# Side chains at the interface of a minibinder and a PhnB-like protein

The target is a bacterial PhnB-like domain-containing protein, with this sequence: MRAIIPSLWFDGDLEDAVEFYTSVFPDAKVGDVYRQPDGTPVSASFEIAGQRFDAINGGPEFTFTEAVSFIVECESQDEVDHYWSVLTADGGAESQCGWLKDKFGLSWQVVPVEFLAMLQDPDAAKVQRVVDVMMTQTKLDLGPLRAAYAG

We start from a minibinder of 92 residues: GESLAAVFRRIRERHIKSEEDRKRFIMFMRVVHLAARLNPDADVLTITVKAGNRAFSIELIRVADRIYSFKITLEKNGKRRVLDEGELRLPR

Backbone model:
Amino acid sequence: MRAIIPSLWFDGDLEDAVEFYTSVFPDAKVGDVYRQPDGTPVSASFEIAGQRFDAINGGPEFTFTEAVSFIVECESQDEVDHYWSVLTADGGAESQCGWLKDKFGLSWQVVPVEFLAMLQDPDAAKVQRVVDVMMTQTKLDLGPLRAAYAG
Amino acid sequence: GESLAAVFRRIRERHIKSEEDRKRFIMFMRVVHLAARLNPDADVLTITVKAGNRAFSIELIRVADRIYSFKITLEKNGKRRVLDEGELRLPR
């Protein structure tokens, strides 16, 4: 086996999608774009954080669902705020508990690593308080989560 | 053994009747999967997800390597009901 590569299906907006994802992520790279003789884009590749993605200009037959999501693990609240803002922009949608859909309907989770560490605490009461606060949030906010964690 | 996903699917089919309960149960499933993944060595994992007048809870108790006894309950308006219980296998 060489690699596992996410292959994303878009409804005719492939170039806009590749431009969007590569503009959102600082180390992103556009790979090859393959076209029909009339110039219509058919497929492309791009890379985010060392992960290769392939994309297909597949038409309206399929849409994204929450059954697949990508996780952006953030080092700070500023990174959470940034990625939440840029991923939901221009027709995206906020959801609960760090979940969102971007303007193409692809699901993301924007998660501070400190929050994940809180959920690993062996003290079940601390974990439950953090979960209770998380359930009240759309974008994850470390302020109330830290307060719940501390008790 | 039976997977956590199969248990959740069975509960959804048998007990989740309204769109509101479906949304709450989906969030419960997400939290449980996250907590289980983050705590692979825990002997006991207990998670409650509260929303409105409903609370879904799971208790997982390790009985062997990757094998857990489970109990999933719904509390609604102060009444507690066991939705499912048994044994399941968690992946690493």

The site is largely hydrophobic. Along the binder's second helix, Met27 rests on the target's Cys97 and Met135, Arg30 on its Trp99, Val31 on its Val131, and Leu34 and Leu38 around its Leu119. The loop after this helix adds a hydrogen bond, and the binder's first strand meets the target's Gln128 and Met135.

All structures and binding outcomes here are computed predictions, not measurements. Each step mutates the best design so far, which we call the reference, and is compared with it.

Step 1. We begin in the binder's loop with Asn39 to Met. The asparagine hydrogen-bonds to the backbone of the target's Leu119. This variant is a poorer predicted binder, and we set it aside. It cannot be placed reliably on the target, but methionine's side chain cannot donate a hydrogen bond, so a lost anchor is a likely cause.

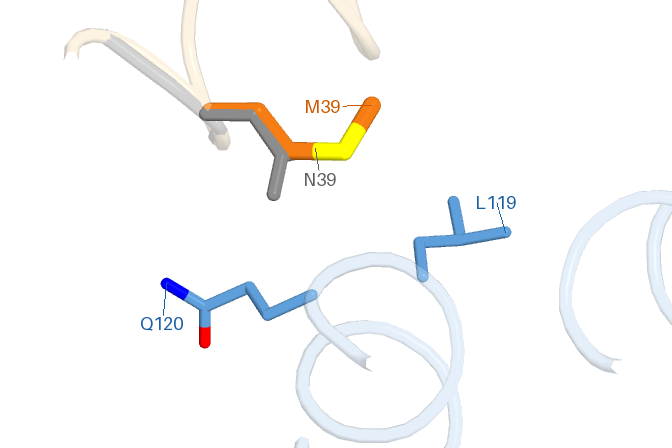
Asn39 to Met, laid onto the reference's pose near the target's Leu119 and Gln120, with the old side chain gray, the new one orange and target residues blue. The close-ups each come from a single predicted structure, whose polar contacts are dashed; only those that persist from model to model count as bonds in the text.

Step 2. In the binder's first strand, the mutation is Ile47 to Leu. The isoleucine just grazes the target's Val127 and Gln128. The variant comes out ahead in the prediction and becomes the reference. Leucine keeps both light contacts and also brushes the target's Val131, while the binder's Val31 gains packing against the target's Met134. Moving the side chain's branch away from the backbone may let strand and helix settle more snugly.

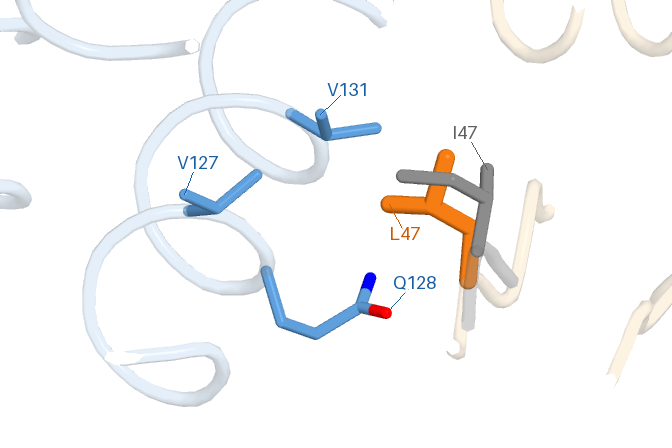
Ile47 to Leu, with the target's Val127, Gln128 and Val131.

Step 3. Two binder mutations come together, Ser18 to Thr in a loop and Ile26 to Arg in the second helix. Neither original residue has a lasting contact with the target. The pair is predicted to be damaging and is dropped. Neither new residue engages the target either, so the contacts do not explain the result.

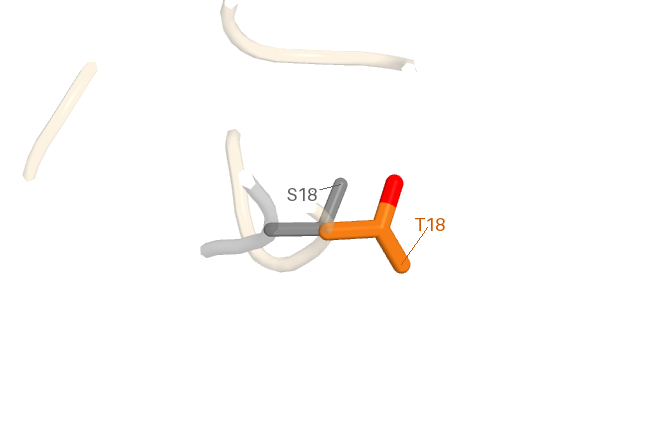
Ser18 to Thr, with no target residue near enough to be drawn.

Step 4. Back on the binder's first strand, we have Val49 to Leu. The valine sits against the target's Met135. The variant falls far behind in the prediction, so valine stays. No dependable bound arrangement emerges. Perhaps the longer leucine crowds this spot, or suits the strand less well than valine does.

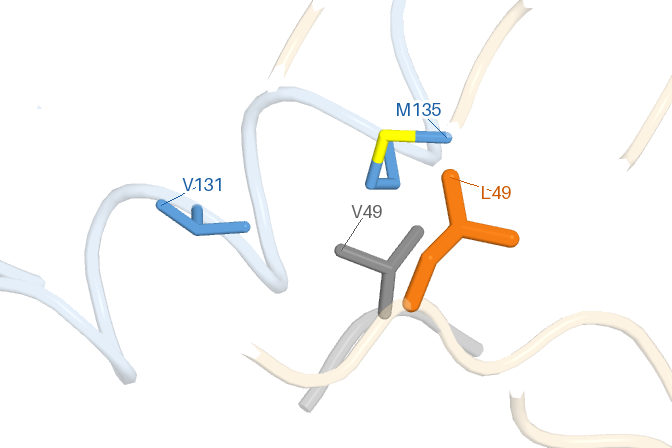
Val49 to Leu, with the target's Val131 and Met135.

Step 5. One residue along comes Lys50 to Ile. The lysine makes only glancing contact with the target's Met135. The result is a much poorer predicted binder, and the reference stands. The variant's placement is uncertain, and so faint a contact does not account for so large a loss.

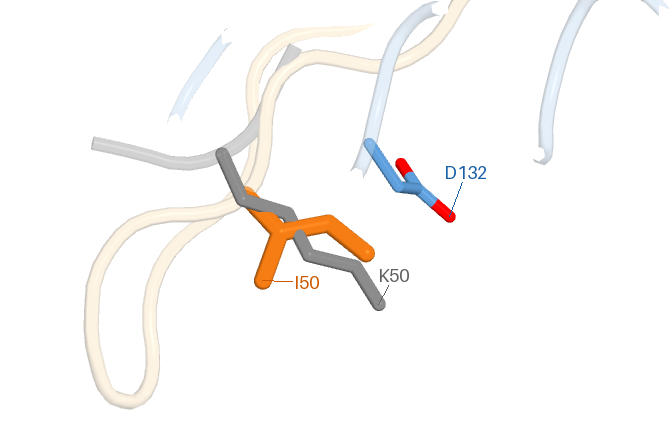
Lys50 to Ile, with the target's Asp132.

Step 6. We turn to the binder's second helix for Arg30 to Val. The arginine lies against the target's Trp99. This mutation is predicted to be severely damaging and is not kept. With no trustworthy complex to inspect, we can only infer that valine is too short to cover the broad tryptophan ring.

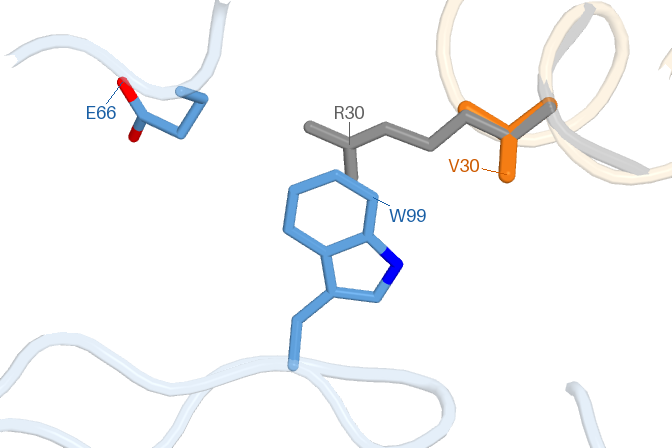
Arg30 to Val, with the target's Glu66 and Trp99.

Step 7. Next is Lys50 to Met, which gives the strand residue skimming the target's Met135 a similarly shaped but uncharged side chain. It comes out far behind in the prediction, and lysine remains. Again there is no clear binding mode. Since branched and unbranched hydrophobic replacements both lose, lysine's charge or polarity probably matters here.

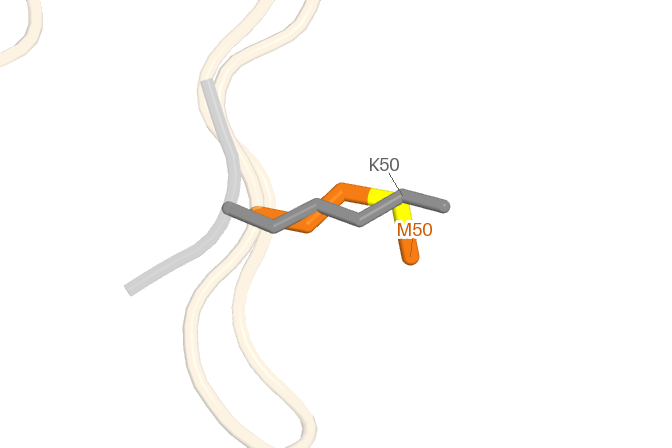
Lys50 to Met, with no target residue within drawing distance.

Step 8. This step pairs Leu38 to Gln, in the binder's second helix, with Asn53 to Glu, in a loop. The leucine nestles among the target's Leu116, Leu119 and Gln120 and makes a backbone hydrogen bond to that glutamine, while the asparagine has no regular partner on the target. The variant is a far poorer predicted binder and is discarded. It finds no convincing position on the target. Putting a polar amide into a hydrophobic patch is a plausible cause, though the added negative charge may contribute.

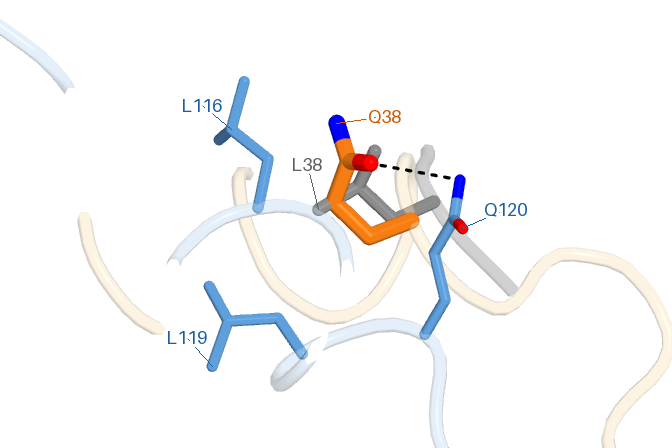
Leu38 to Gln, with the target's Leu116, Leu119 and Gln120.

Step 9. With Arg30 to Gly, the binder's side chain on the target's Trp99 is removed altogether. The variant comes out behind in the prediction, so we keep arginine. Glycine holds no persistent contact with the target, which fits the idea that the ring needs a partner. The contacts do not tell us why glycine costs less than valine.

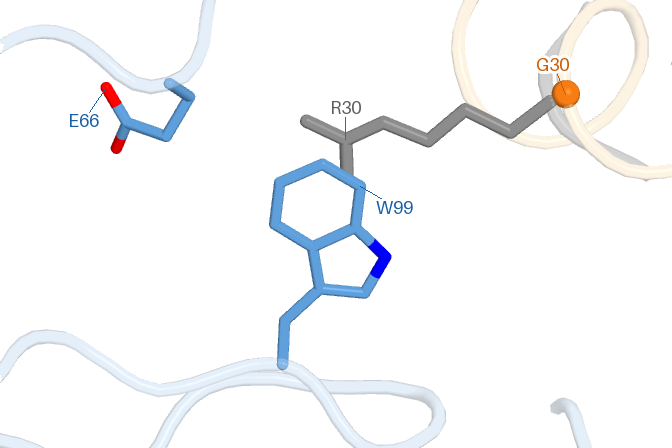
Arg30 to Gly, with the target's Glu66 and Trp99.

Step 10. At the same position, Arg30 to Glu reverses the charge facing the target's Trp99. This is predicted to be highly damaging, and the reference is unchanged. The modelled complex is unreliable. Glutamate offers the ring less surface than arginine does, and it might also be repelled by the target's nearby Glu66.

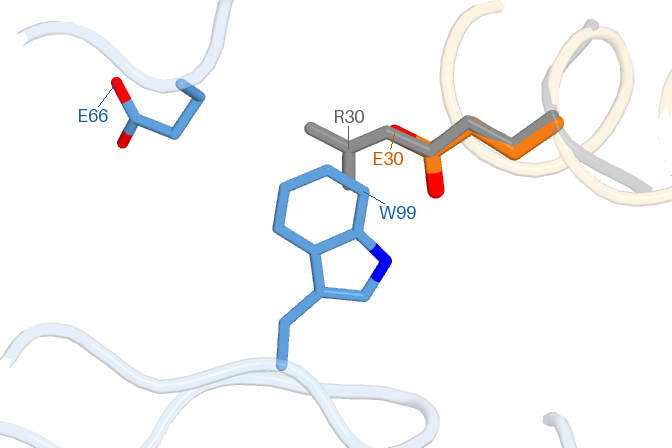
Arg30 to Glu, with the target's Glu66 and Trp99.

Step 11. Two neighbours in the binder's first strand change, Leu47 to Phe and Thr48 to Ile. The leucine lightly meets the target's Val127, Gln128 and Val131, and the threonine makes a backbone hydrogen bond to that Gln128. Together they give a much poorer predicted binder, and neither is carried forward. The variant has no well-defined placement. The ring may be too bulky, or isoleucine may disturb how the strand sits, but we cannot separate the two.

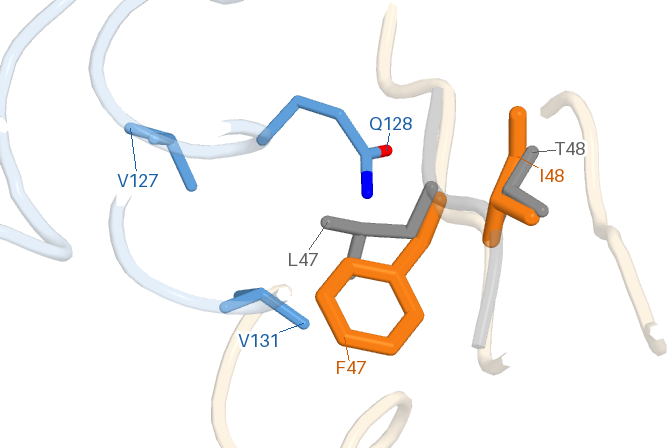
Leu47 to Phe and Thr48 to Ile, laid onto the reference's pose, with the target's Val127, Gln128 and Val131.

Step 12. Asn39 to Met returns, now with Thr46 to Gln in the binder's first strand. The asparagine bonds to the backbone of the target's Leu119, and the threonine only just reaches the target's Gln128. The pair lands far behind in the prediction and is left out. Its contacts cannot be read with confidence. The missing hydrogen bond probably matters again, but the reference has changed since step 1, so we cannot assign the larger drop to glutamine alone.

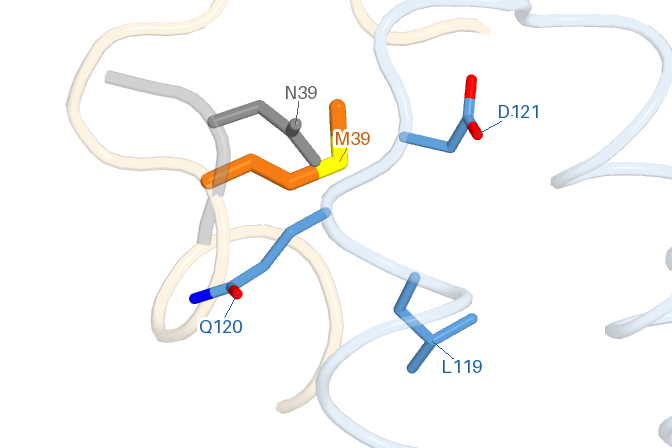
Asn39 to Met, with the target's Leu119, Gln120 and Asp121.

Step 13. Now consider Arg30 to Thr, which puts a small polar side chain where the binder's arginine meets the target's Trp99. It is predicted to be very damaging, and arginine stays. No reliable complex results. Threonine resembles valine in shape, so short reach and a poor fit to a helix may explain both.

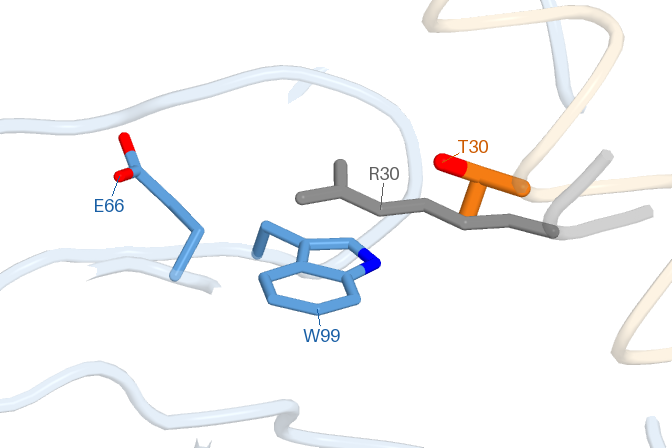
Arg30 to Thr, with the target's Glu66 and Trp99.

Step 14. Further along the binder's second helix is Ala35 to Tyr. The alanine makes no consistent contact with the target. This variant is a far better predicted binder and takes over as the reference. Tyrosine presses against the target's Val127. The binder's Leu34 also gains packing against the target's Leu116, and the binder's Leu47 now sits firmly on the target's Val131. The ring probably fills space that alanine leaves open and tightens the surrounding interface.

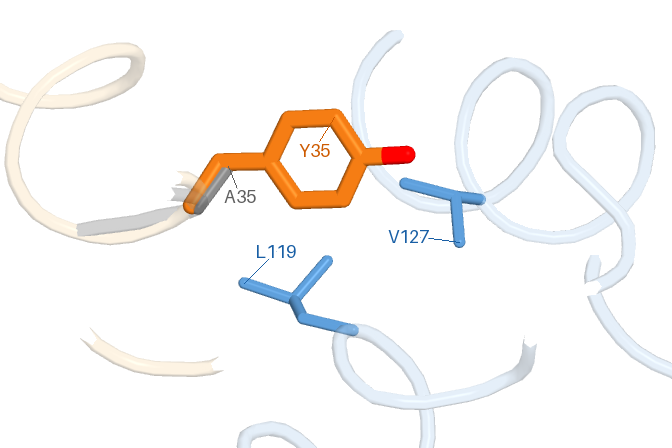
Ala35 to Tyr, with the target's Leu119 and Val127.

Step 15. In the same helix, Arg24 to Leu comes with Arg30 to Tyr. The first arginine has no stable target contact, and the second lies on the target's Trp99. The pair comes out ahead in the prediction and is kept. The binder's Tyr30 rests on both Trp99 and Gln109 of the target and hydrogen-bonds to the glutamine, while the new leucine grazes the target's Met135. The binder's Met27 regains its starting contact with that methionine, though its Leu34 loses packing against the target's Leu116. Tyrosine plausibly supplies reach and a flat face, as arginine does, but neither mutation is tested alone, so the credit belongs to the pair.

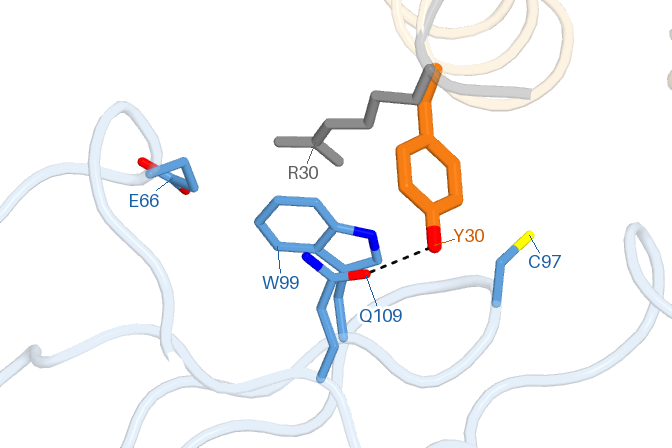
Arg30 to Tyr, with the target's Glu66, Cys97, Trp99 and Gln109.

The best design of the series carries Arg24 to Leu, Arg30 to Tyr, Ala35 to Tyr and Ile47 to Leu. It is a far better predicted binder than the start, with a confidently modelled interface. Its sequence is: GESLAAVFRRIRERHIKSEEDRKLFIMFMYVVHLYARLNPDADVLTLTVKAGNRAFSIELIRVADRIYSFKITLEKNGKRRVLDEGELRLPR

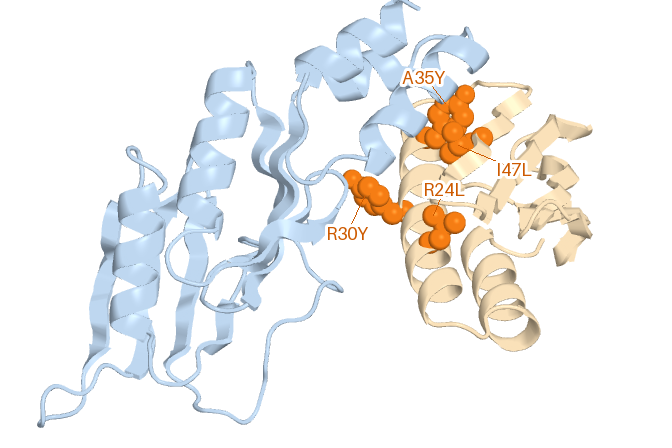
The whole final complex, with the target pale blue, the binder pale orange and the side chains that differ from the start as orange spheres.

So what does this target want from a binder? The predictions favor a helix with a hydrophobic face, built here from Met27, Val31, Leu34 and Leu38, with tyrosine at position 35 reaching the target's Val127. At binder position 30 they favor a large side chain with a flat group, arginine or tyrosine, against the target's Trp99. Just past the helix, they favor Asn39 for its hydrogen bond to the target's backbone.

On the binder's strand, they favor modest hydrophobic residues, Leu47 against the target's Val131 and Val49 against its Met135, with a backbone hydrogen bond from Thr48 between them. They also favor keeping the binder's Lys50. In the final model it forms a salt bridge with the target's Asp132, which may explain its sensitivity to replacement.

The predictions argue against small or acidic residues at binder position 30, methionine at 39, leucine at 49 and hydrophobic replacements at 50. A polar residue at 38 and an aromatic ring at 47 also look unfavorable, although that evidence comes only from paired mutations.